Student: The target is Salmolysin, from Pseudomonadota, possibly just one domain of it: MSTEQADPKPRSTATKGPLFQDIARFRGIVFDALLRPHDITMSQGWAILHLVVEDGLRQADLAERLDIATVTTSKLIDRLEARGFVERQADPDDRRSKRLYPTDKARAVFKTMTSTQREVDAIANAGIDTEELLITLKVLGQMRANLKAAIAGGIAAP

The starting design is a 64-residue minibinder: SLGLTKDEIFEYFEVAELVIKKYGTSDKEIVREKMKNYLNPKEFEDAWRLLENLGYNYFVSLLQ

This is the structural model for those sequences.
Amino acid sequence: MSTEQADPKPRSTATKGPLFQDIARFRGIVFDALLRPHDITMSQGWAILHLVVEDGLRQADLAERLDIATVTTSKLIDRLEARGFVERQADPDDRRSKRLYPTDKARAVFKTMTSTQREVDAIANAGIDTEELLITLKVLGQMRANLKAAIAGGIAAP
Amino acid sequence: SLGLTKDEIFEYFEVAELVIKKYGTSDKEIVREKMKNYLNPKEFEDAWRLLENLGYNYFVSLLQ
Repeated sequence: MSTEQADPKPRSTATKGPLFQDIARFRGIVFDALLRPHDITMSQGWAILHLVVEDGLRQADLAERLDIATVTTSKLIDRLEARGFVERQADPDDRRSKRLYPTDKARAVFKTMTSTQREVDAIANAGIDTEELLITLKVLGQMRANLKAAIAGGIAAP
Repeated sequence: SLGLTKDEIFEYFEVAELVIKKYGTSDKEIVREKMKNYLNPKEFEDAWRLLENLGYNYFVSLLQ
């Protein structure tokens, strides 16, 4: 009989969060750890990802994409601009408005974000069949759509 | 304008990559047909645009 006296009280499922929250939290921890050597924070990486995919966003558009406050987004943009990731340019259709454009330096970060995401997926999905993964993603997408519809219908209204 | 959340961006990448790897092709119309049970037409176009931002070498890497 082999007995391993592991560290007492291992954290089996001791995290109290539901499955969805645990997966999201653990994926975030792994992502952050894999991203850290690249000298970019997760919030900076997400902002850059949106700007590379959809350049010319105004600050409010980016805040909406990131689902964070406009003030927080403004500070993030200031940091990105200071590091050479983003440029503010006058809106040709409204000269009092500014639009955000990624630089070449930001495009390299975009590729880092996607490669880091692939590493997280490889860890999280190890040993799971591709067909099962596709079915899982379809089901989770449907759950998300159902919840979004309920919210749009007013279930969360004050 | 239509915005994508960070979760949608990564979900679209994951679905597209799994389909491309499963069927061994990056032909857009073939992938569109195979993905129709997972993404509606608009979601597919968004996913494909995201994949195109990664460039040709990325598609080659998926097929190896």

What is the site like?

Tutor: It is almost entirely helical. The target offers hydrophobic side chains at W46, L49, V53 and F110, and more at L133, L134, I135 and L137. Its charged residues include R118, D121, E131 and R144. All the structures and binding outcomes we discuss are computed, not measured.

Student: Is L54Q, in binder helix 3, worth pursuing?

Tutor: Not for binding, which is predicted to be about the same. The mutation trades a hydrophobic side chain for an amide, but neither the start nor this design has a reliable placement on the target. The start remains the current lead.

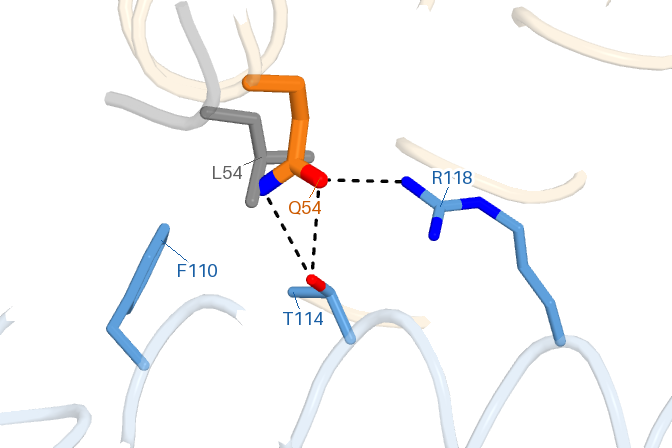
L54Q near target F110, T114 and R118, with the old side chain gray, the new one orange and target residues blue. In every panel, a dashed line is a polar contact in that particular model; a bond that most other predictions lack is treated as absent in the text.

Student: Does N53R, next door, reduce affinity?

Tutor: Yes, it reduces predicted affinity. Arginine adds length and positive charge, but without a dependable pose there are no contacts to explain the loss.

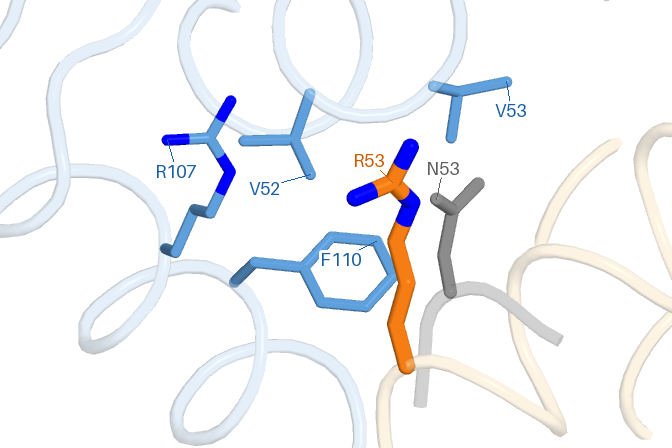
N53R with target V52, V53, R107 and F110.

Student: Should F10E/E17F/L18D be considered a downgrade from the current lead?

Tutor: Yes, a predicted downgrade. Helix 1 exchanges two hydrophobic residues for acids and one acid for an aromatic ring. The pose stays uncertain, and no single mutation can be blamed.

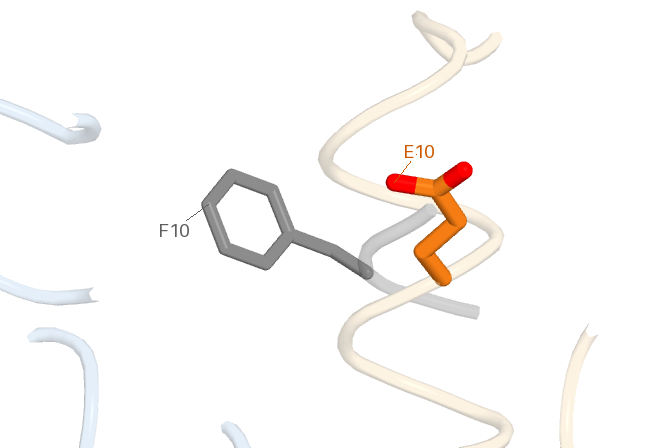
F10E, with the old binder laid onto the new pose and no target residue close enough to draw.

Student: After K21E, does the binder hold the target more or less avidly?

Tutor: Less avidly, the prediction suggests. This reverses a charge in helix 1, but with the placement unresolved I cannot name a target partner.

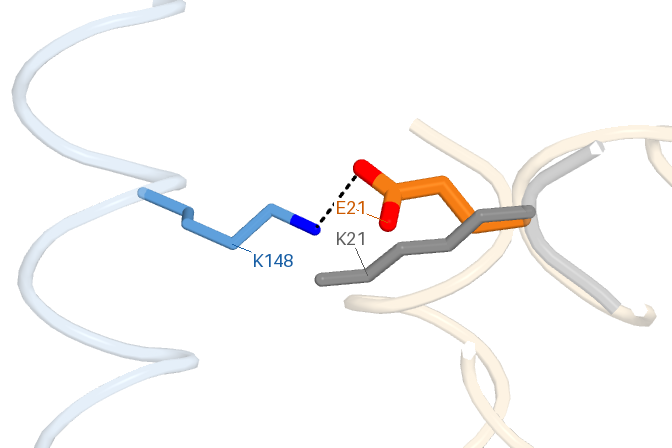
K21E near target K148, with the old binder laid onto the new pose.

Student: Is F10I worth pursuing for binding?

Tutor: No, it is expected to bind worse. This helix 1 position stays hydrophobic but swaps its ring for a smaller, branched side chain. Shape may matter, though there is no trustworthy pose to check.

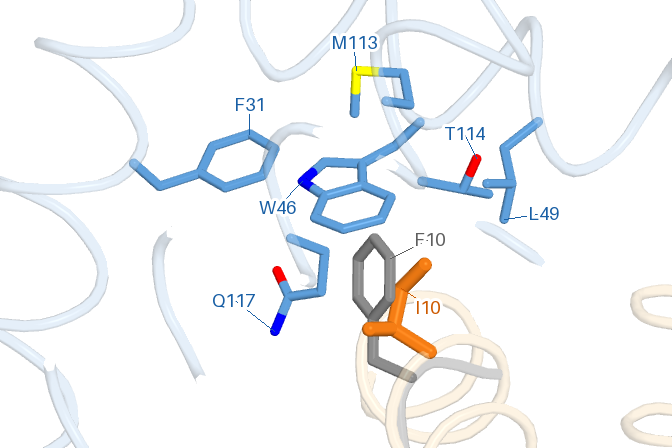
F10I with target F31, W46, L49, M113, T114 and Q117.

Student: Does E43Q lower affinity for the target?

Tutor: No, computed affinity stays about where it is. Helix 3 loses a negative charge while keeping a similar shape, and the binder still has no settled position.

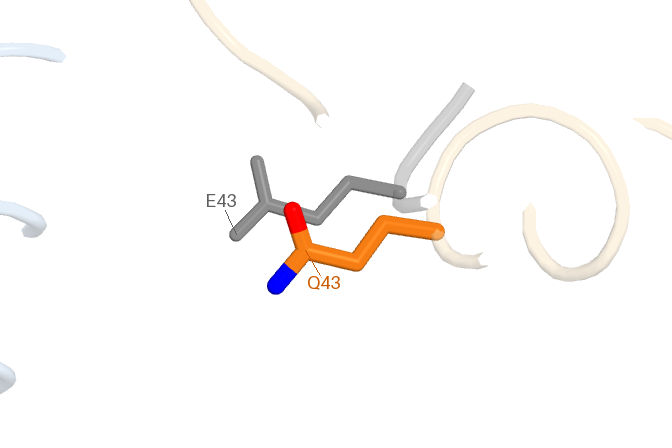
E43Q, with no target residue near enough to draw.

Student: Is K6E/E11K/Y58I a downgrade?

Tutor: No, essentially a lateral move in predicted binding. Two opposite reversals in helix 1 preserve net charge, and helix 4 loses an aromatic ring. The contacts remain unknown.

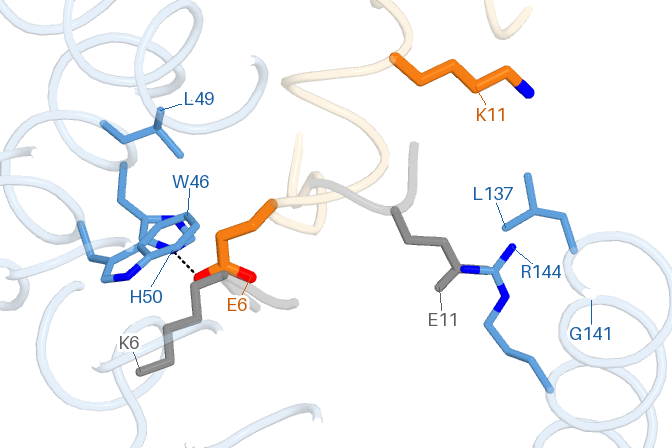
K6E and E11K with target W46, L49, H50, L137, G141 and R144.

Student: With R32K, is binding more or less avid?

Tutor: Less avid, as modelled. The mutation keeps the positive charge in helix 2, and no reliable contacts account for the decline. The start is still the current lead.

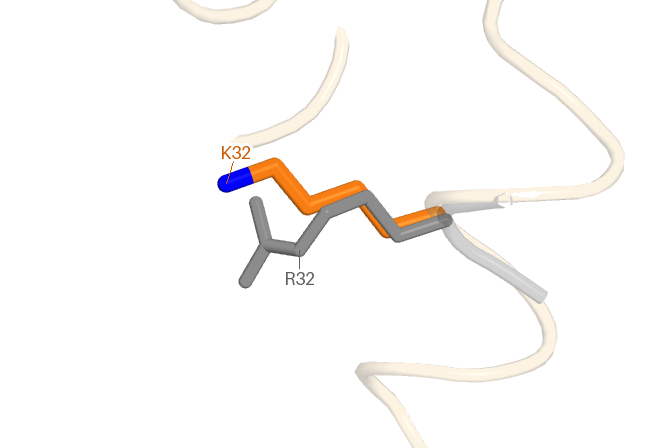
R32K, with no target residue within drawing range.

Student: Is L4F/K6I/L18M worth pursuing?

Tutor: Yes, it is predicted to bind far better, and it adopts a well-defined pose. In helix 1, I6 rests against target W46, L49 and H50, a largely hydrophobic patch that plausibly suits isoleucine better than charged lysine. Farther along, flexible M18 fits against target T130, L133, L134 and L137. F4, in a loop, only grazes target H50 and R65. The mutations arrive together, so they share the credit, and all three carry forward in the current lead.

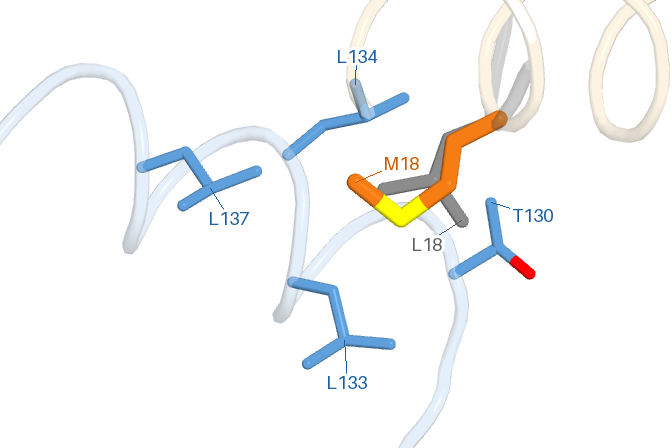
L18M with target T130, L133, L134 and L137.

Student: Does M18L/N53F/L62M reduce that design's affinity?

Tutor: Yes, predicted affinity falls sharply, and the pose becomes uncertain. In the current lead, M18 lies on the target's leucine cluster and N53 just brushes target V53. L62, in helix 4, meets target F110 and K111 and has a backbone hydrogen bond to R118. Disturbing either packed position could be costly, as could the added bulk at 53, but these effects cannot be separated.

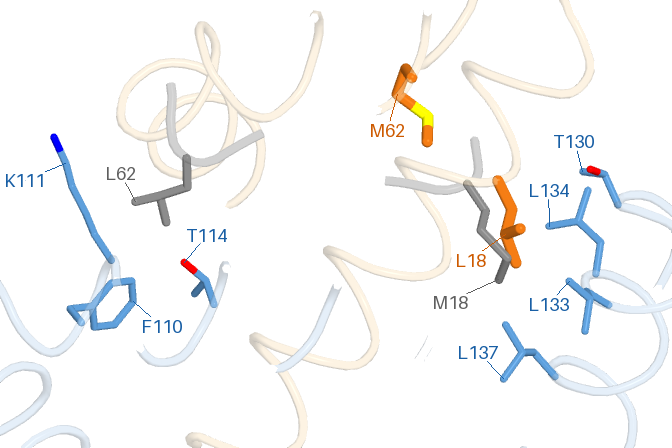
M18L and L62M with target F110, K111, T114, T130, L133, L134 and L137.

Student: Would you call F4L/M18L/K21E a downgrade?

Tutor: Yes, a large predicted downgrade, although a pose survives. L4 has no consistent contact, L18 keeps target T130, L133 and L134 but misses L137, and position 21 still only skims T130. Elsewhere, binder I9, E14 and V19 lose target V53, N125 and L134 respectively, while binder F10 gains T114, and N37 and Y38 gain K138. Methionine's longer reach may help seat the helix. This design also differs from the earlier K21E design only by K6I, suggesting that I6 helps establish a pose.

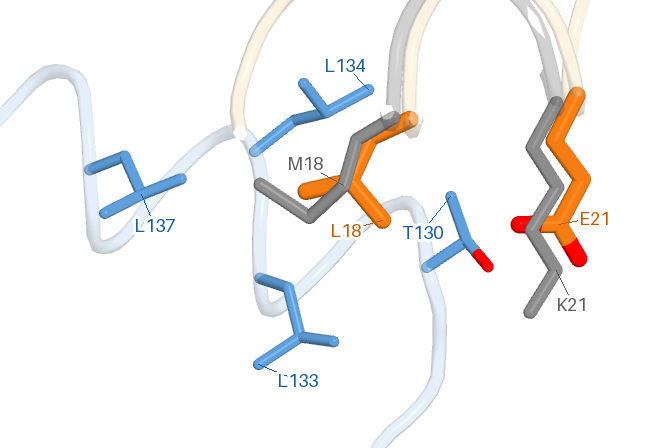
M18L and K21E with target T130, L133, L134 and L137.

Student: After F4I/I6Q/M18Y, does it bind more or less avidly?

Tutor: Far less avidly, by prediction, with no clear placement left. Polar glutamine replaces the isoleucine on target W46, L49 and H50, and a rigid ring replaces methionine at the leucine cluster. Either could spoil the fit, and the mutation at the lightly engaged position 4 may contribute.

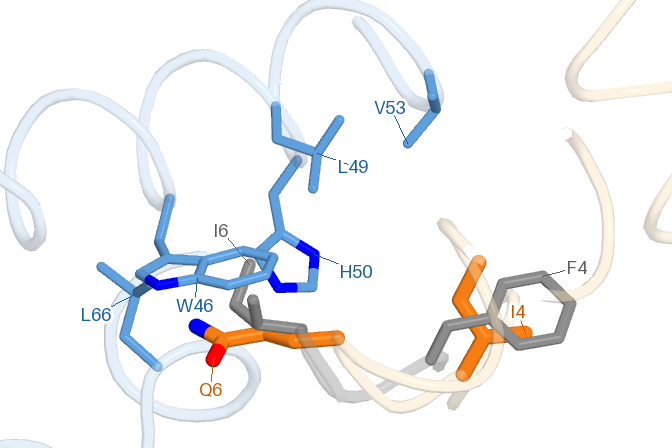
I6Q and F4I with target W46, L49, H50, V53 and L66.

Student: Is K21E alone worth pursuing on the current lead?

Tutor: Not for binding; the prediction is essentially unchanged, so K21 stays. Either side chain hardly reaches target T130, and binder Y58 loses target K111 at no evident cost. This points to F4L, M18L or both as the trouble in F4L/M18L/K21E. Since K21E is unfavorable on the start, it also shows that a mutation's effect can depend on its background.

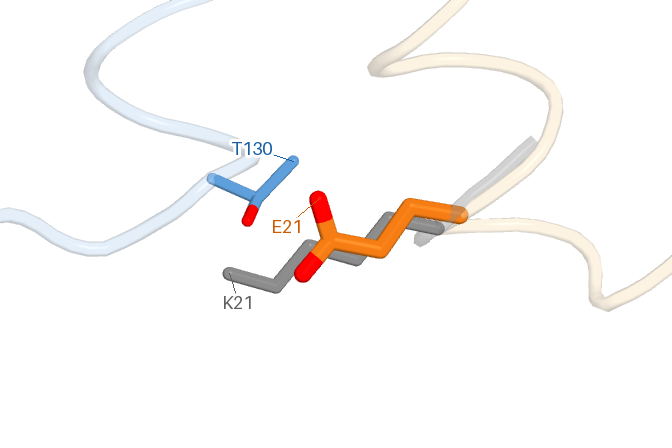
K21E beside target T130.

Student: Does E11W reduce affinity?

Tutor: No, it raises predicted affinity, and this design becomes the current lead. E11, in helix 1, forms a salt bridge with target R144, whereas W11 lies against G141 and R144. Glycine has no side chain, which probably leaves room for the broad ring beside the arginine. Binder E8 also switches its salt bridge from target K148 to R144 and packs there, perhaps compensating for the lost acid. Binder E43 loses its own bridge to R144, and Y38 stops packing against target E131.

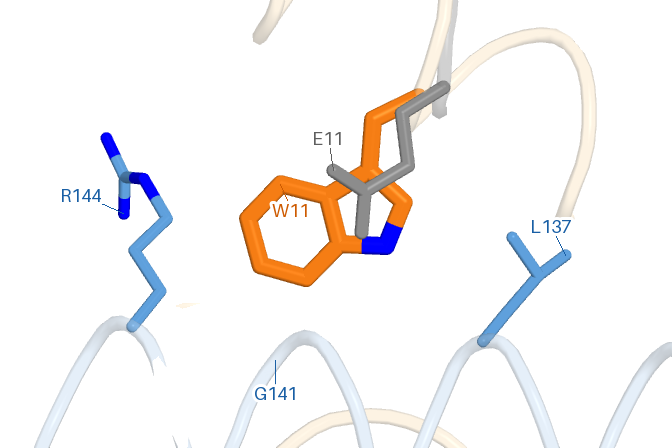
E11W with target L137, G141 and R144.

Student: Should F4L/I6K/E14R count as a downgrade?

Tutor: Yes, a severe one in the predictions, leaving no credible pose. In the current lead, F4 touches target E54 and has a backbone hydrogen bond to H50, while I6 covers the W46 patch. E14 hydrogen bonds to target N125 and contacts L137, but sits near the like charge of D121. Arginine might seem to relieve that repulsion, yet any benefit is hidden in a design that also puts lysine back at a hydrophobic patch.

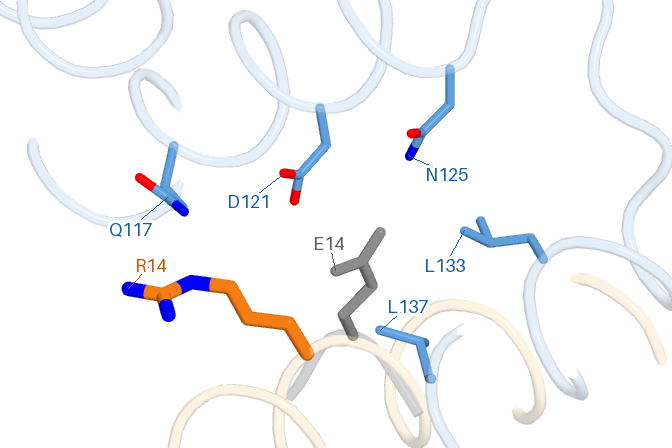
E14R with target Q117, D121, N125, L133 and L137, the variant laid onto the earlier design's pose.

Student: After Y58D, is the target bound more or less avidly?

Tutor: Apparently neither; modelled binding looks unchanged. Y58, in helix 4, leans on target F110, while aspartate makes no lasting contact. That interaction seems dispensable, perhaps because binder F13, L54 and L62 also cover F110. The current lead keeps Y58.

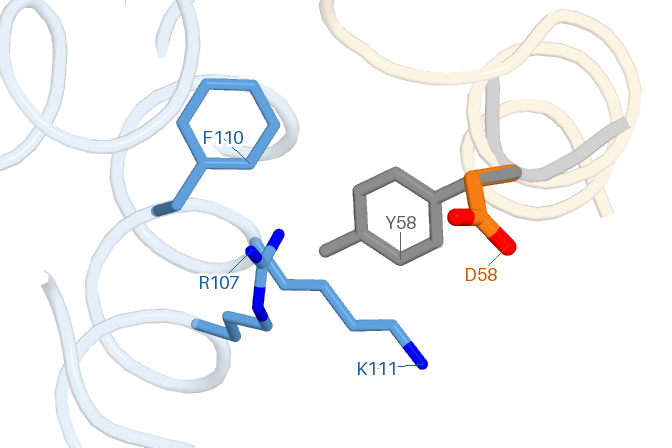
Y58D with target R107, F110 and K111.

Student: Is there a binding reason to pursue N53V?

Tutor: No, expected binding is about the same, and N53 stays. Both side chains only brush target V53 from helix 3, so extra hydrophobicity probably has little to act on. A new contact between binder L2 and target E54 brings no clear benefit.

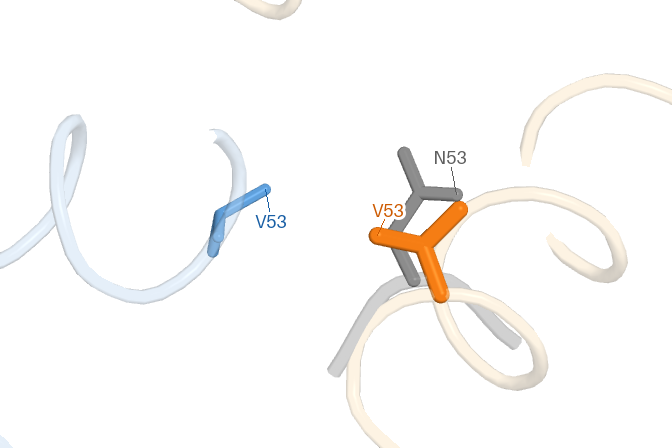
N53V beside target V53.

Student: Does F4M weaken affinity?

Tutor: No, it leaves predicted affinity much as it is, so F4 is retained. M4 gives up the packing on target E54 and the backbone hydrogen bond to H50, only skimming H50 and R65. Binder F13 also loses target T114. However, binder L2 now packs against target V53 and E54, with a backbone hydrogen bond to E54, which may offset those losses.

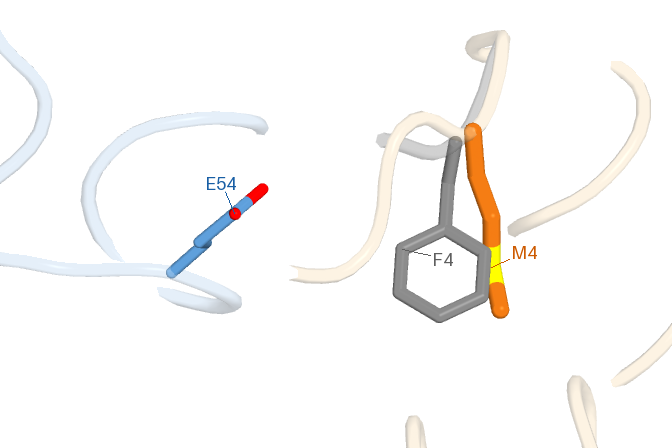
F4M beside target E54.

Student: Is E8D/F10P/K21I a step down from the current lead?

Tutor: Yes, a large predicted step down, with no dependable pose. F10 normally nestles against target W46, L49 and Q117. Proline removes that ring and tends to break helices, making it a likely culprit, though an unproven one. The shorter D8 might also miss the salt bridge to target R144, and I21 replaces a lysine resting on T130.

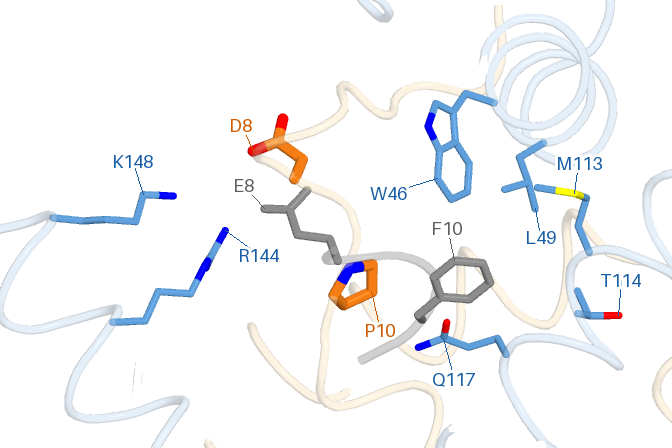
F10P and E8D with target W46, L49, M113, T114, Q117, R144 and K148, the variant laid onto the earlier design's pose.

Student: Which design is best overall?

Tutor: The one carrying L4F/K6I/E11W/L18M, which has a confident modelled interface and is predicted to bind far better than the start: SLGFTIDEIFWYFEVAEMVIKKYGTSDKEIVREKMKNYLNPKEFEDAWRLLENLGYNYFVSLLQ

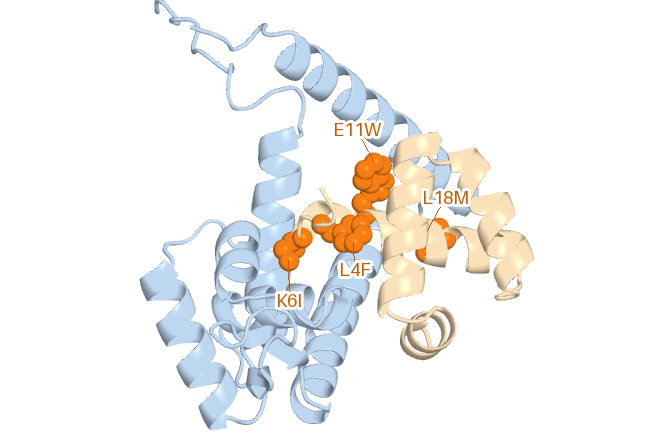
The whole final complex, with the target pale blue, the binder pale orange and side chains that differ from the start as orange spheres.

Student: So what does this target want from a binder?

Tutor: The predictions favor a helix 1 that spans the target's hydrophobic patches. That means a nonpolar side chain such as I6 on target W46, L49 and H50, an aromatic F10 beside it, a broad W11 over target G141 and R144, and a long, flexible M18 against target L133 and L134. Of the retained mutations, only E11W shows its gain as a single change to the current lead.

Polar contacts surround this packing. Binder E8, E17 and K22 form salt bridges with target R144, R118 and E131 respectively, and binder E14 and Y38 hydrogen bond to N125 and E131. Binder L62 adds packing at target F110 and K111. None of these is tested alone.

There is more freedom at binder positions 4, 21, 53 and 58, each of which accepts a single mutation with little predicted change once the pose is established. The predictions disfavor designs with a polar or charged residue at 6, leucine or tyrosine in place of M18, or a replacement for F10, although most of that evidence comes from combined mutations.